# Swapping residues in a minibinder against a Lactobacillus S-layer protein

The starting design was a helical, 64-residue minibinder, modelled with its second helix and the following loop against the S-layer protein C-terminal domain-containing protein of Lactobacillus equicursoris.

Target sequence: MNLSRKIFSQKIKPRQLAKLACGLGLLAGIGACGAKAASADDETYYKTAMVNSYVYDQTGNRLKVKKITAGKAVLCHSNLIYVNDKPYIMIGNNKYVAYMNVVGLDVQLKHNSYIYNSKGIRRKYLGSLVKNGSVTLYGGARRLKYGGKSKYWSIGVGLYIKAANIKIPKTTVAADPTTQNQTTSSQPL

Starting binder: SLLEIAEKYFEKMQTATPSEKAQYAIELAMIIEENGYKGEFNVAVLLNKEKFLEVLEQLRKESQ

Here is the predicted structure of the unmutated complex.
């Protein structure tokens, strides 16, 4: 096949992520887009699975399919479901992955931060991140094999930072994309 | 070449959010490491072409 046709390529910007996951036609920013996007708009875009990701059906049951390996491209639709108050994004007919594994959550760092691999060993030749810098978190806070009692968040494929260095925004936007006027997220997201 | 790759990252950074810039800088750091360079640096230098070239020259001397 010719160059695989990435239909929504450059027209869909990552910073419109939450809005696009809720509704593509709402690139105009905003806050209202969440309600519309939850309404079965069949817009698609590619994301990378930043952590190994199970695939679920629309009732939250794990499907007997091969999990998506970190680093693999995932075709995301704008459709979301919530299972136990956690968002999952559609990747195919009756196939969903955790929203946090592909879209993630933008945060700021409250400390300078080392970068670790998936086993909790520092990747010192990747340098370090600075206090007040921004990163996207993926997955969830978890312990790593050699990380002791510390918890870590993924910031990319095989890349982790300590959870203690992160200030998680207190917001319901990621949990309920229809609740847009509550956040001062009238800030561009 | 490594510089050509870095220029593509700097282009993507022109329209990137702060979190996206951090992601691109980390990706570029991984590419530098894959090319055999070693040394610690602040990832933020990879957001500035002038500082990037300085770091790359330093790492080149240290790599071999």
């Amino acid at each position: 096949m010719n160059l695989s046709r990435k239909i929504f390529s450059q027209k869909i910007k990552p910073r419109q992520l939450a809005k696009l996951a809720c509704g593509l036609g709402l690139l105009a920013g905003i806050g209202a887009c969440g309600a519309k996007a939850a309404s079965a708009d069949d817009e698609t875009y590619y994301k990378t699975a930043m952590v190994n990701s199970y695939v679920y059906d629309q009732t939250g049951n794990r499907l007997k399919v091969k999990k998506i390996t970190a680093g693999k491209a995932v075709l995301c639709h704008s459709n979301l479901i919530y299972v136990n108050d956690k968002p999952y994004i559609m990747i195919g007919n009756n196939k969903y992955v955790a929203y946090m594994n592909v879209v993630g959550l933008d945060v700021q760092l409250k400390h300078n931060s080392y970068i670790y691999n998936s086993k909790g060993i520092r990747r010192k030749y990747l340098g370090s991140l600075v206090k007040n810098g921004s990163v996207t978190l993926y997955g969830g806070a978890r312990r790593l094999k050699y990380g002791g009692k510390s918890k870590y968040w993924s910031i990319g494929v095989g890349l982790y930072i300590k959870a203690a260095n992160i200030k998680i925004p207190k917001t319901t936007v990621a949990a309920d994309p229809t609740t847009q006027n509550q956040t001062t997220s009238s800030q561009p997201l | 070449s490594l510089l050509e790759i870095a220029e593509k990252y700097f282009e993507k950074m022109q329209t990137a959010t702060p979190s996206e810039k951090a992601q691109y800088a980390i990706e570029l750091a991984m590419i530098i490491e894959e090319n055999g360079y070693k040394g610690e640096f602040n990832v933020a230098v990879l957001l500035n072409k002038e500082k990037f070239l300085e770091v790359l020259e330093q790492l080149r001397k240290e790599s071999q």

Along helix 2, binder S19 hydrogen-bonded to the backbone of target V135, while binder I26, A29 and M30 covered a patch formed by target L126, L129 and L159. Binder E33 and E40 made salt bridges to target R123 and R122, respectively. Binder K38 lay against target Y125, and binder F41 and V43 made backbone hydrogen bonds with target S128.

All structures and binding changes here were computed, not measured. A script chose each swap and applied it to the parent sequence, meaning the best design so far.

## 1. M30E

With M30E, predicted binding was poorer. The methionine had rested on target L126 and L159, and the glutamate variant could not be placed reliably. Burying a charge among leucines was the likely cost.

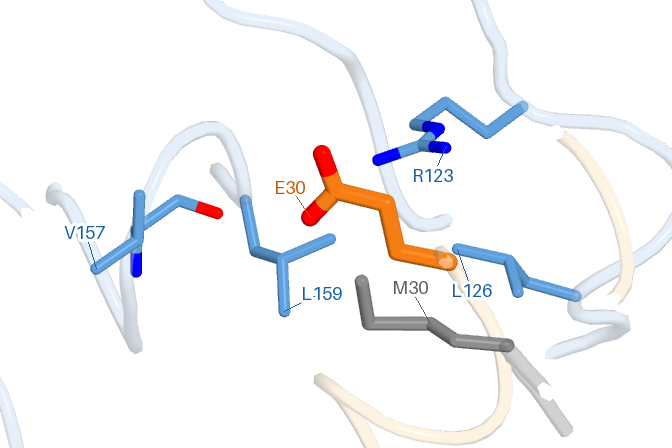
M30E with the old side chain in gray, the new one in orange, and target R123, L126, V157 and L159 in blue. The close-ups each come from a single predicted structure, whose polar contacts are dashed; a bond that most other predictions lack is treated as absent in the text.

## 2. P18T

P18T was flagged for lower predicted affinity. This helix 2 proline had only grazed target S134, yet the variant had no convincing binding mode. So slight a contact did not explain the loss.

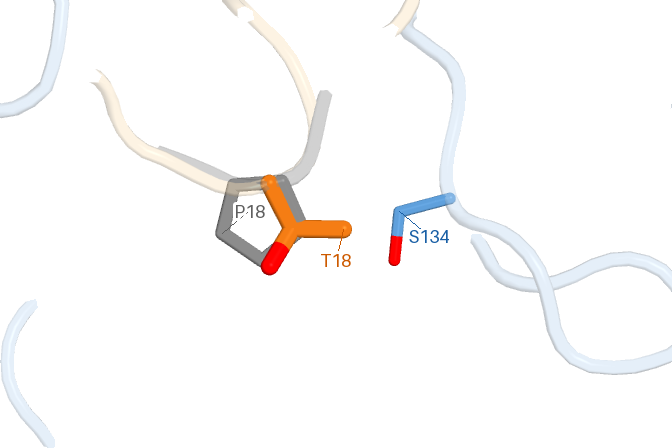
P18T near target S134, with the variant laid onto the parent's pose.

## 3. A29L

A29L appeared detrimental to modelled binding. The helix 2 alanine had sat against target L126, and with leucine the docking became uncertain. Although both are hydrophobic, there was probably too little room for the larger one.

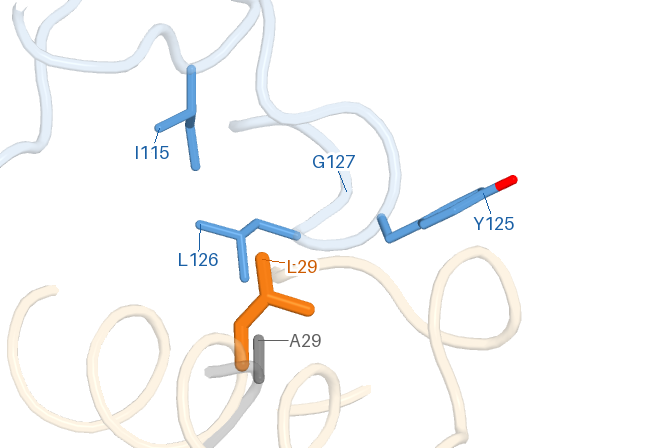
A29L overlaid on the parent's pose beside target I115, Y125, L126 and G127.

## 4. E40Y

With E40Y, the binder was predicted to bind far more strongly, and this became the parent sequence. The loop glutamate had paired with target R122 and touched K124, whereas the tyrosine found no consistent partner.

The binder shifted, bringing its N42 against target L126 and giving its V43 a backbone hydrogen bond to the same residue. Binder I26, A29 and E33 lost their respective contacts with target L129, L126 and Y125. The gain may have come from this repositioning, even at the price of a salt bridge.

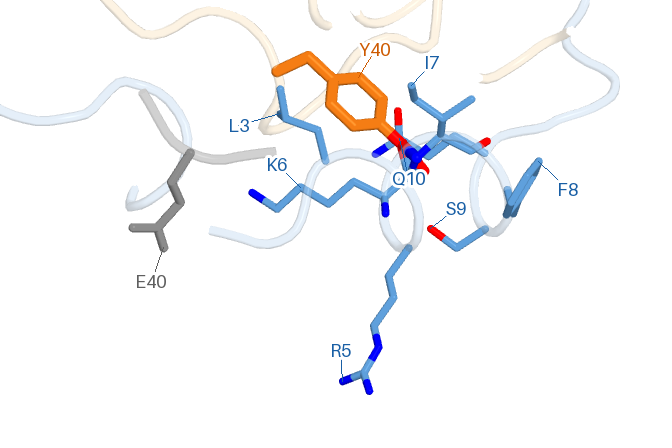
E40Y with target L3, R5, K6, I7, F8, S9 and Q10, the old binder laid onto the new pose.

## 5. E27K

E27K came out neutral for predicted affinity and was not kept. The helix 2 glutamate had leaned on target L26, while the lysine made no lasting contact and the binder moved. Tolerance of a charge reversal suggested that this charge mattered little.

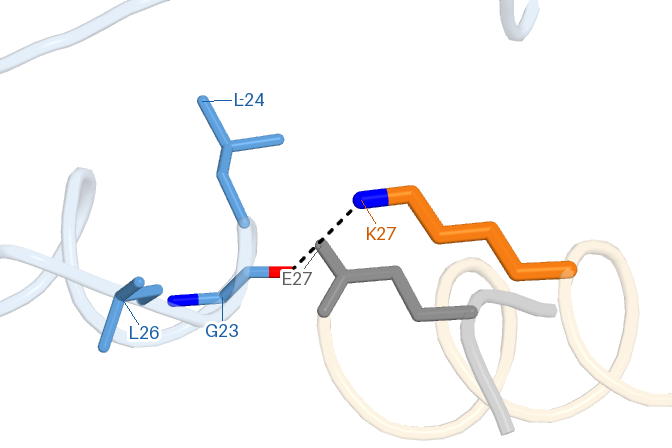
E27K beside target G23, L24 and L26.

## 6. L59F

With L59F, expected binding was comparable, so the parent sequence stood. In helix 4, the leucine had touched target I7, and the phenylalanine met target L3 in a shifted pose. One hydrophobic contact seemingly substituted for another.

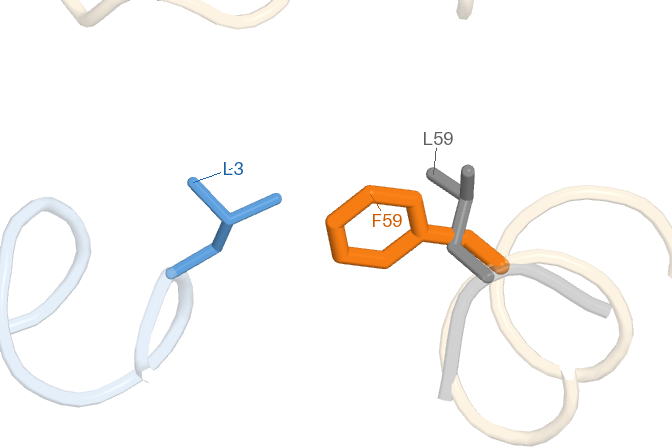
L59F near target L3, with the old binder superimposed on the new pose.

## 7. A44Q

A44Q registered a rise in predicted affinity and joined E40Y in the parent sequence. The helix 3 alanine had lacked a stable contact, but glutamine hydrogen-bonded to the backbone of target S128. Its longer reach and polar amide plausibly helped. Binder L2, I5 and Y37 also picked up target I12, L17 and L3, respectively, so the hydrogen bond may not have acted alone.

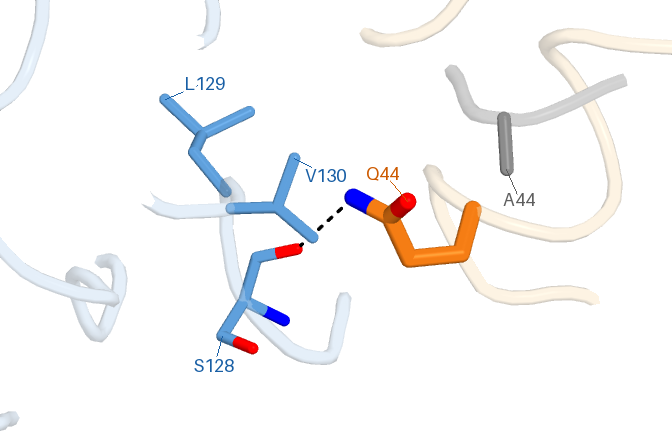
A44Q beside target S128, L129 and V130.

## 8. Y40F

Y40F appeared inconsequential for computed binding, and tyrosine stayed. By now the tyrosine lay against target L3. Phenylalanine did not hold that contact, while binder Q44 gained one with target V130. The hydroxyl therefore seemed unnecessary for the earlier gain.

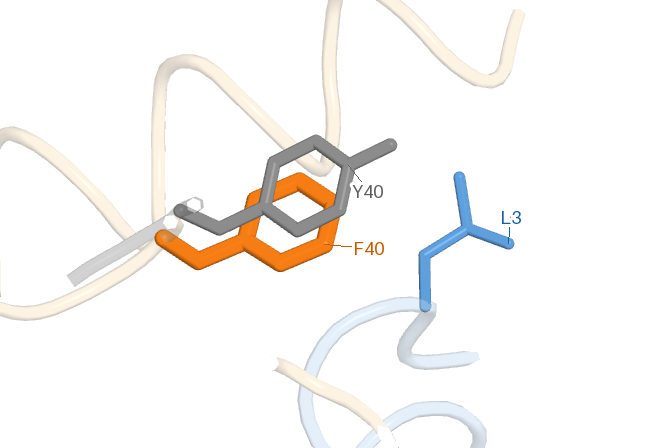
Y40F near target L3.

## 9. E34I

Once edited by E34I, the binder was expected to bind far less strongly. The helix 2 glutamate had only brushed target Q16 and L20, but the variant had no dependable pose. Those faint contacts could not account for so large a drop.

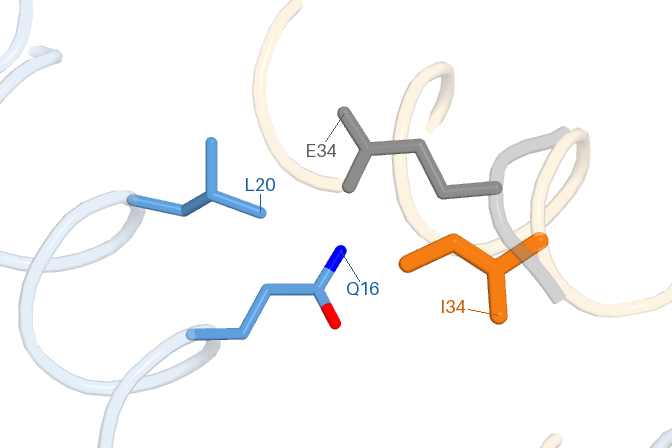
E34I placed on the parent's pose near target Q16 and L20.

## 10. S19A

S19A was predicted to enhance affinity and was carried forward. The serine now rested on target D106 and V135 without its original hydrogen bond. Alanine kept both neighbors and added target S134, so shedding a hydroxyl that no longer bonded to the target may have allowed a closer fit.

As the pose shifted, binder A22, Y24 and I26 gained target V135, L20 and I155, respectively. Binder L2, L3 and I5 let go of the target's N-terminal stretch.

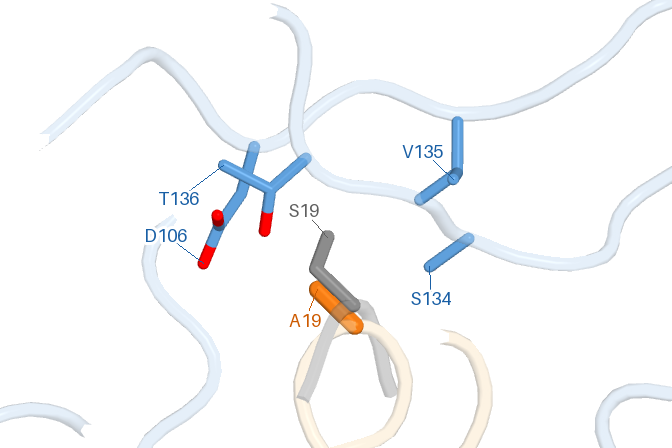
S19A with target D106, S134, V135 and T136, the old binder laid onto the new pose.

## 11. E33Y

With E33Y, predicted binding was much poorer. The helix 2 glutamate had formed a salt bridge with target R123, and no credible complex emerged with tyrosine. A bulky, neutral ring presumably could not replace that charge pairing.

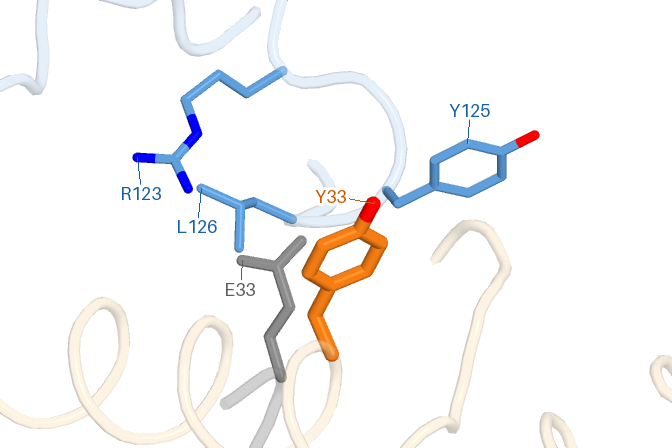
E33Y beside target R123, Y125 and L126.

## 12. E20I

E20I left computed affinity about flat and was dropped. The helix 2 glutamate had skimmed target K19 and L20, and isoleucine found no regular partner. The binder shifted and its A22, Y24 and I26 lost their recently gained contacts, suggesting that those alone did not explain the benefit of S19A.

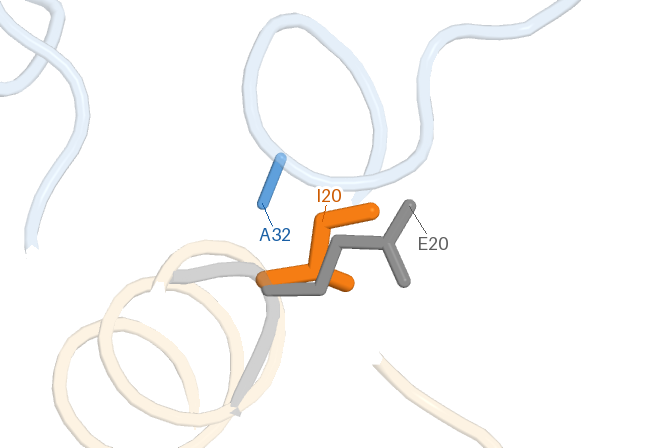
E20I near target A32, with the old binder overlaid on the new pose.

## 13. M30V

M30V appeared beneficial to modelled binding and entered the parent sequence. Methionine had touched target L126 and L159. Valine kept only L126, but binder I26 regained target L129. Taken with M30E, this suggested that the site suited a nonpolar residue, and that a compact one let the helix settle better.

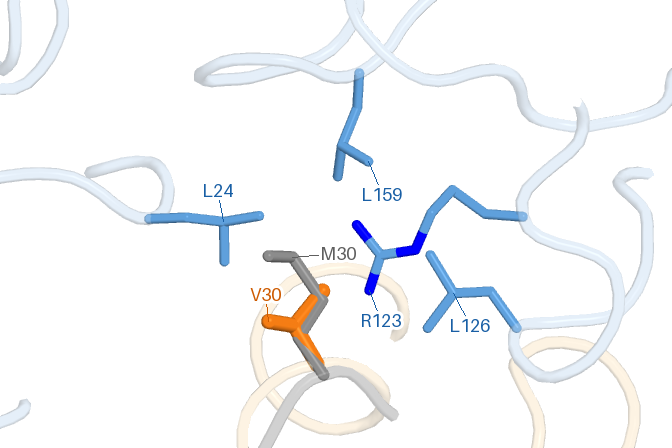
M30V among target L24, R123, L126 and L159.

## 14. Q23R

With Q23R, the binder was predicted to bind about as strongly, so glutamine stayed. From helix 2, it had lightly touched target G23, M50, T136 and Y138. Arginine grazed only M50 and Y138 in a shifted pose, with no acidic partner to reward its charge.

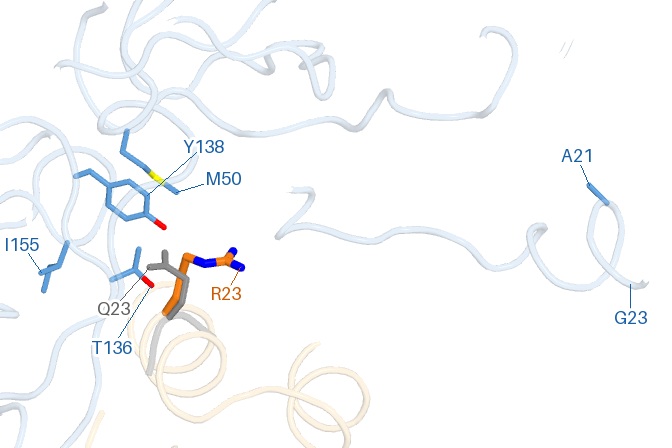
Q23R among target A21, G23, M50, T136, Y138 and I155.

## 15. K38Y

K38Y was computed to reduce affinity. Both loop residues lay against target Y125, but with tyrosine the binder moved and its V43 lost packing against target I115, G127 and S128. The rigid ring may have preserved the local contact at the expense of the fit nearby.

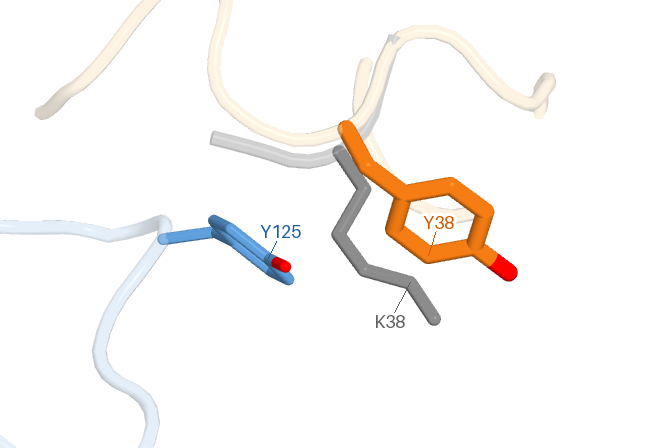
K38Y beside target Y125, with the old binder placed on the new pose.

## 16. K12L

With K12L, expected binding was comparable, and the swap was not kept. The helix 1 lysine had no persistent contact, whereas leucine reached target C22. That extra nonpolar contact apparently added little.

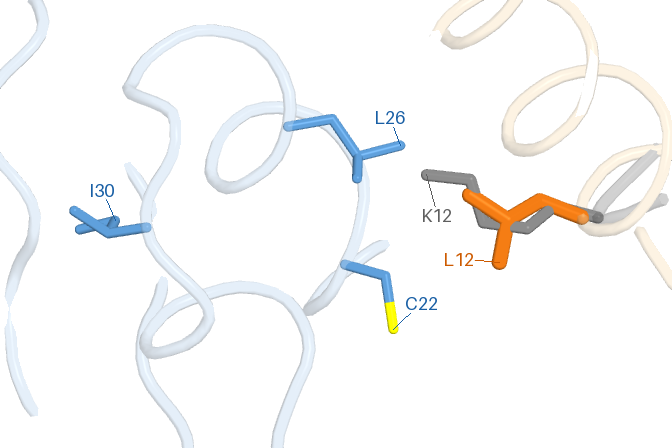
K12L near target C22, L26 and I30.

## The best design and what the target wanted

The best design was S19A+M30V+E40Y+A44Q, predicted to bind far better than the start, with a confidently modelled interface.

Final binder: SLLEIAEKYFEKMQTATPAEKAQYAIELAVIIEENGYKGYFNVQVLLNKEKFLEVLEQLRKESQ

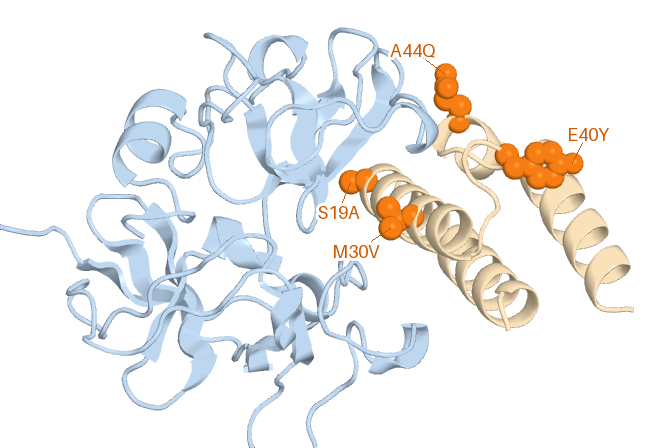
The whole final complex, with the target pale blue, the binder pale orange and the side chains of S19A+M30V+E40Y+A44Q as orange spheres.

The predictions favored a compact, nonpolar face on binder helix 2: alanines at 19 and 22 against target V135, isoleucine at 26 against target L129 and I155, and valine at 30 against target L126. Beside that face, they favored glutamate at 33, paired with target R123.

Further along, binder N42, V43 and Q44 followed target L126 through S128, with V43 supplying a backbone hydrogen bond. Here the predictions preferred lysine to tyrosine at binder position 38, an aromatic ring to glutamate at 40, and glutamine to alanine at 44.

The binder swaps they argued against were an acid at 30, a bulkier leucine at 29, and tyrosine at 33 or 38. They also favored keeping binder P18 and E34, although neither made more than a glancing contact.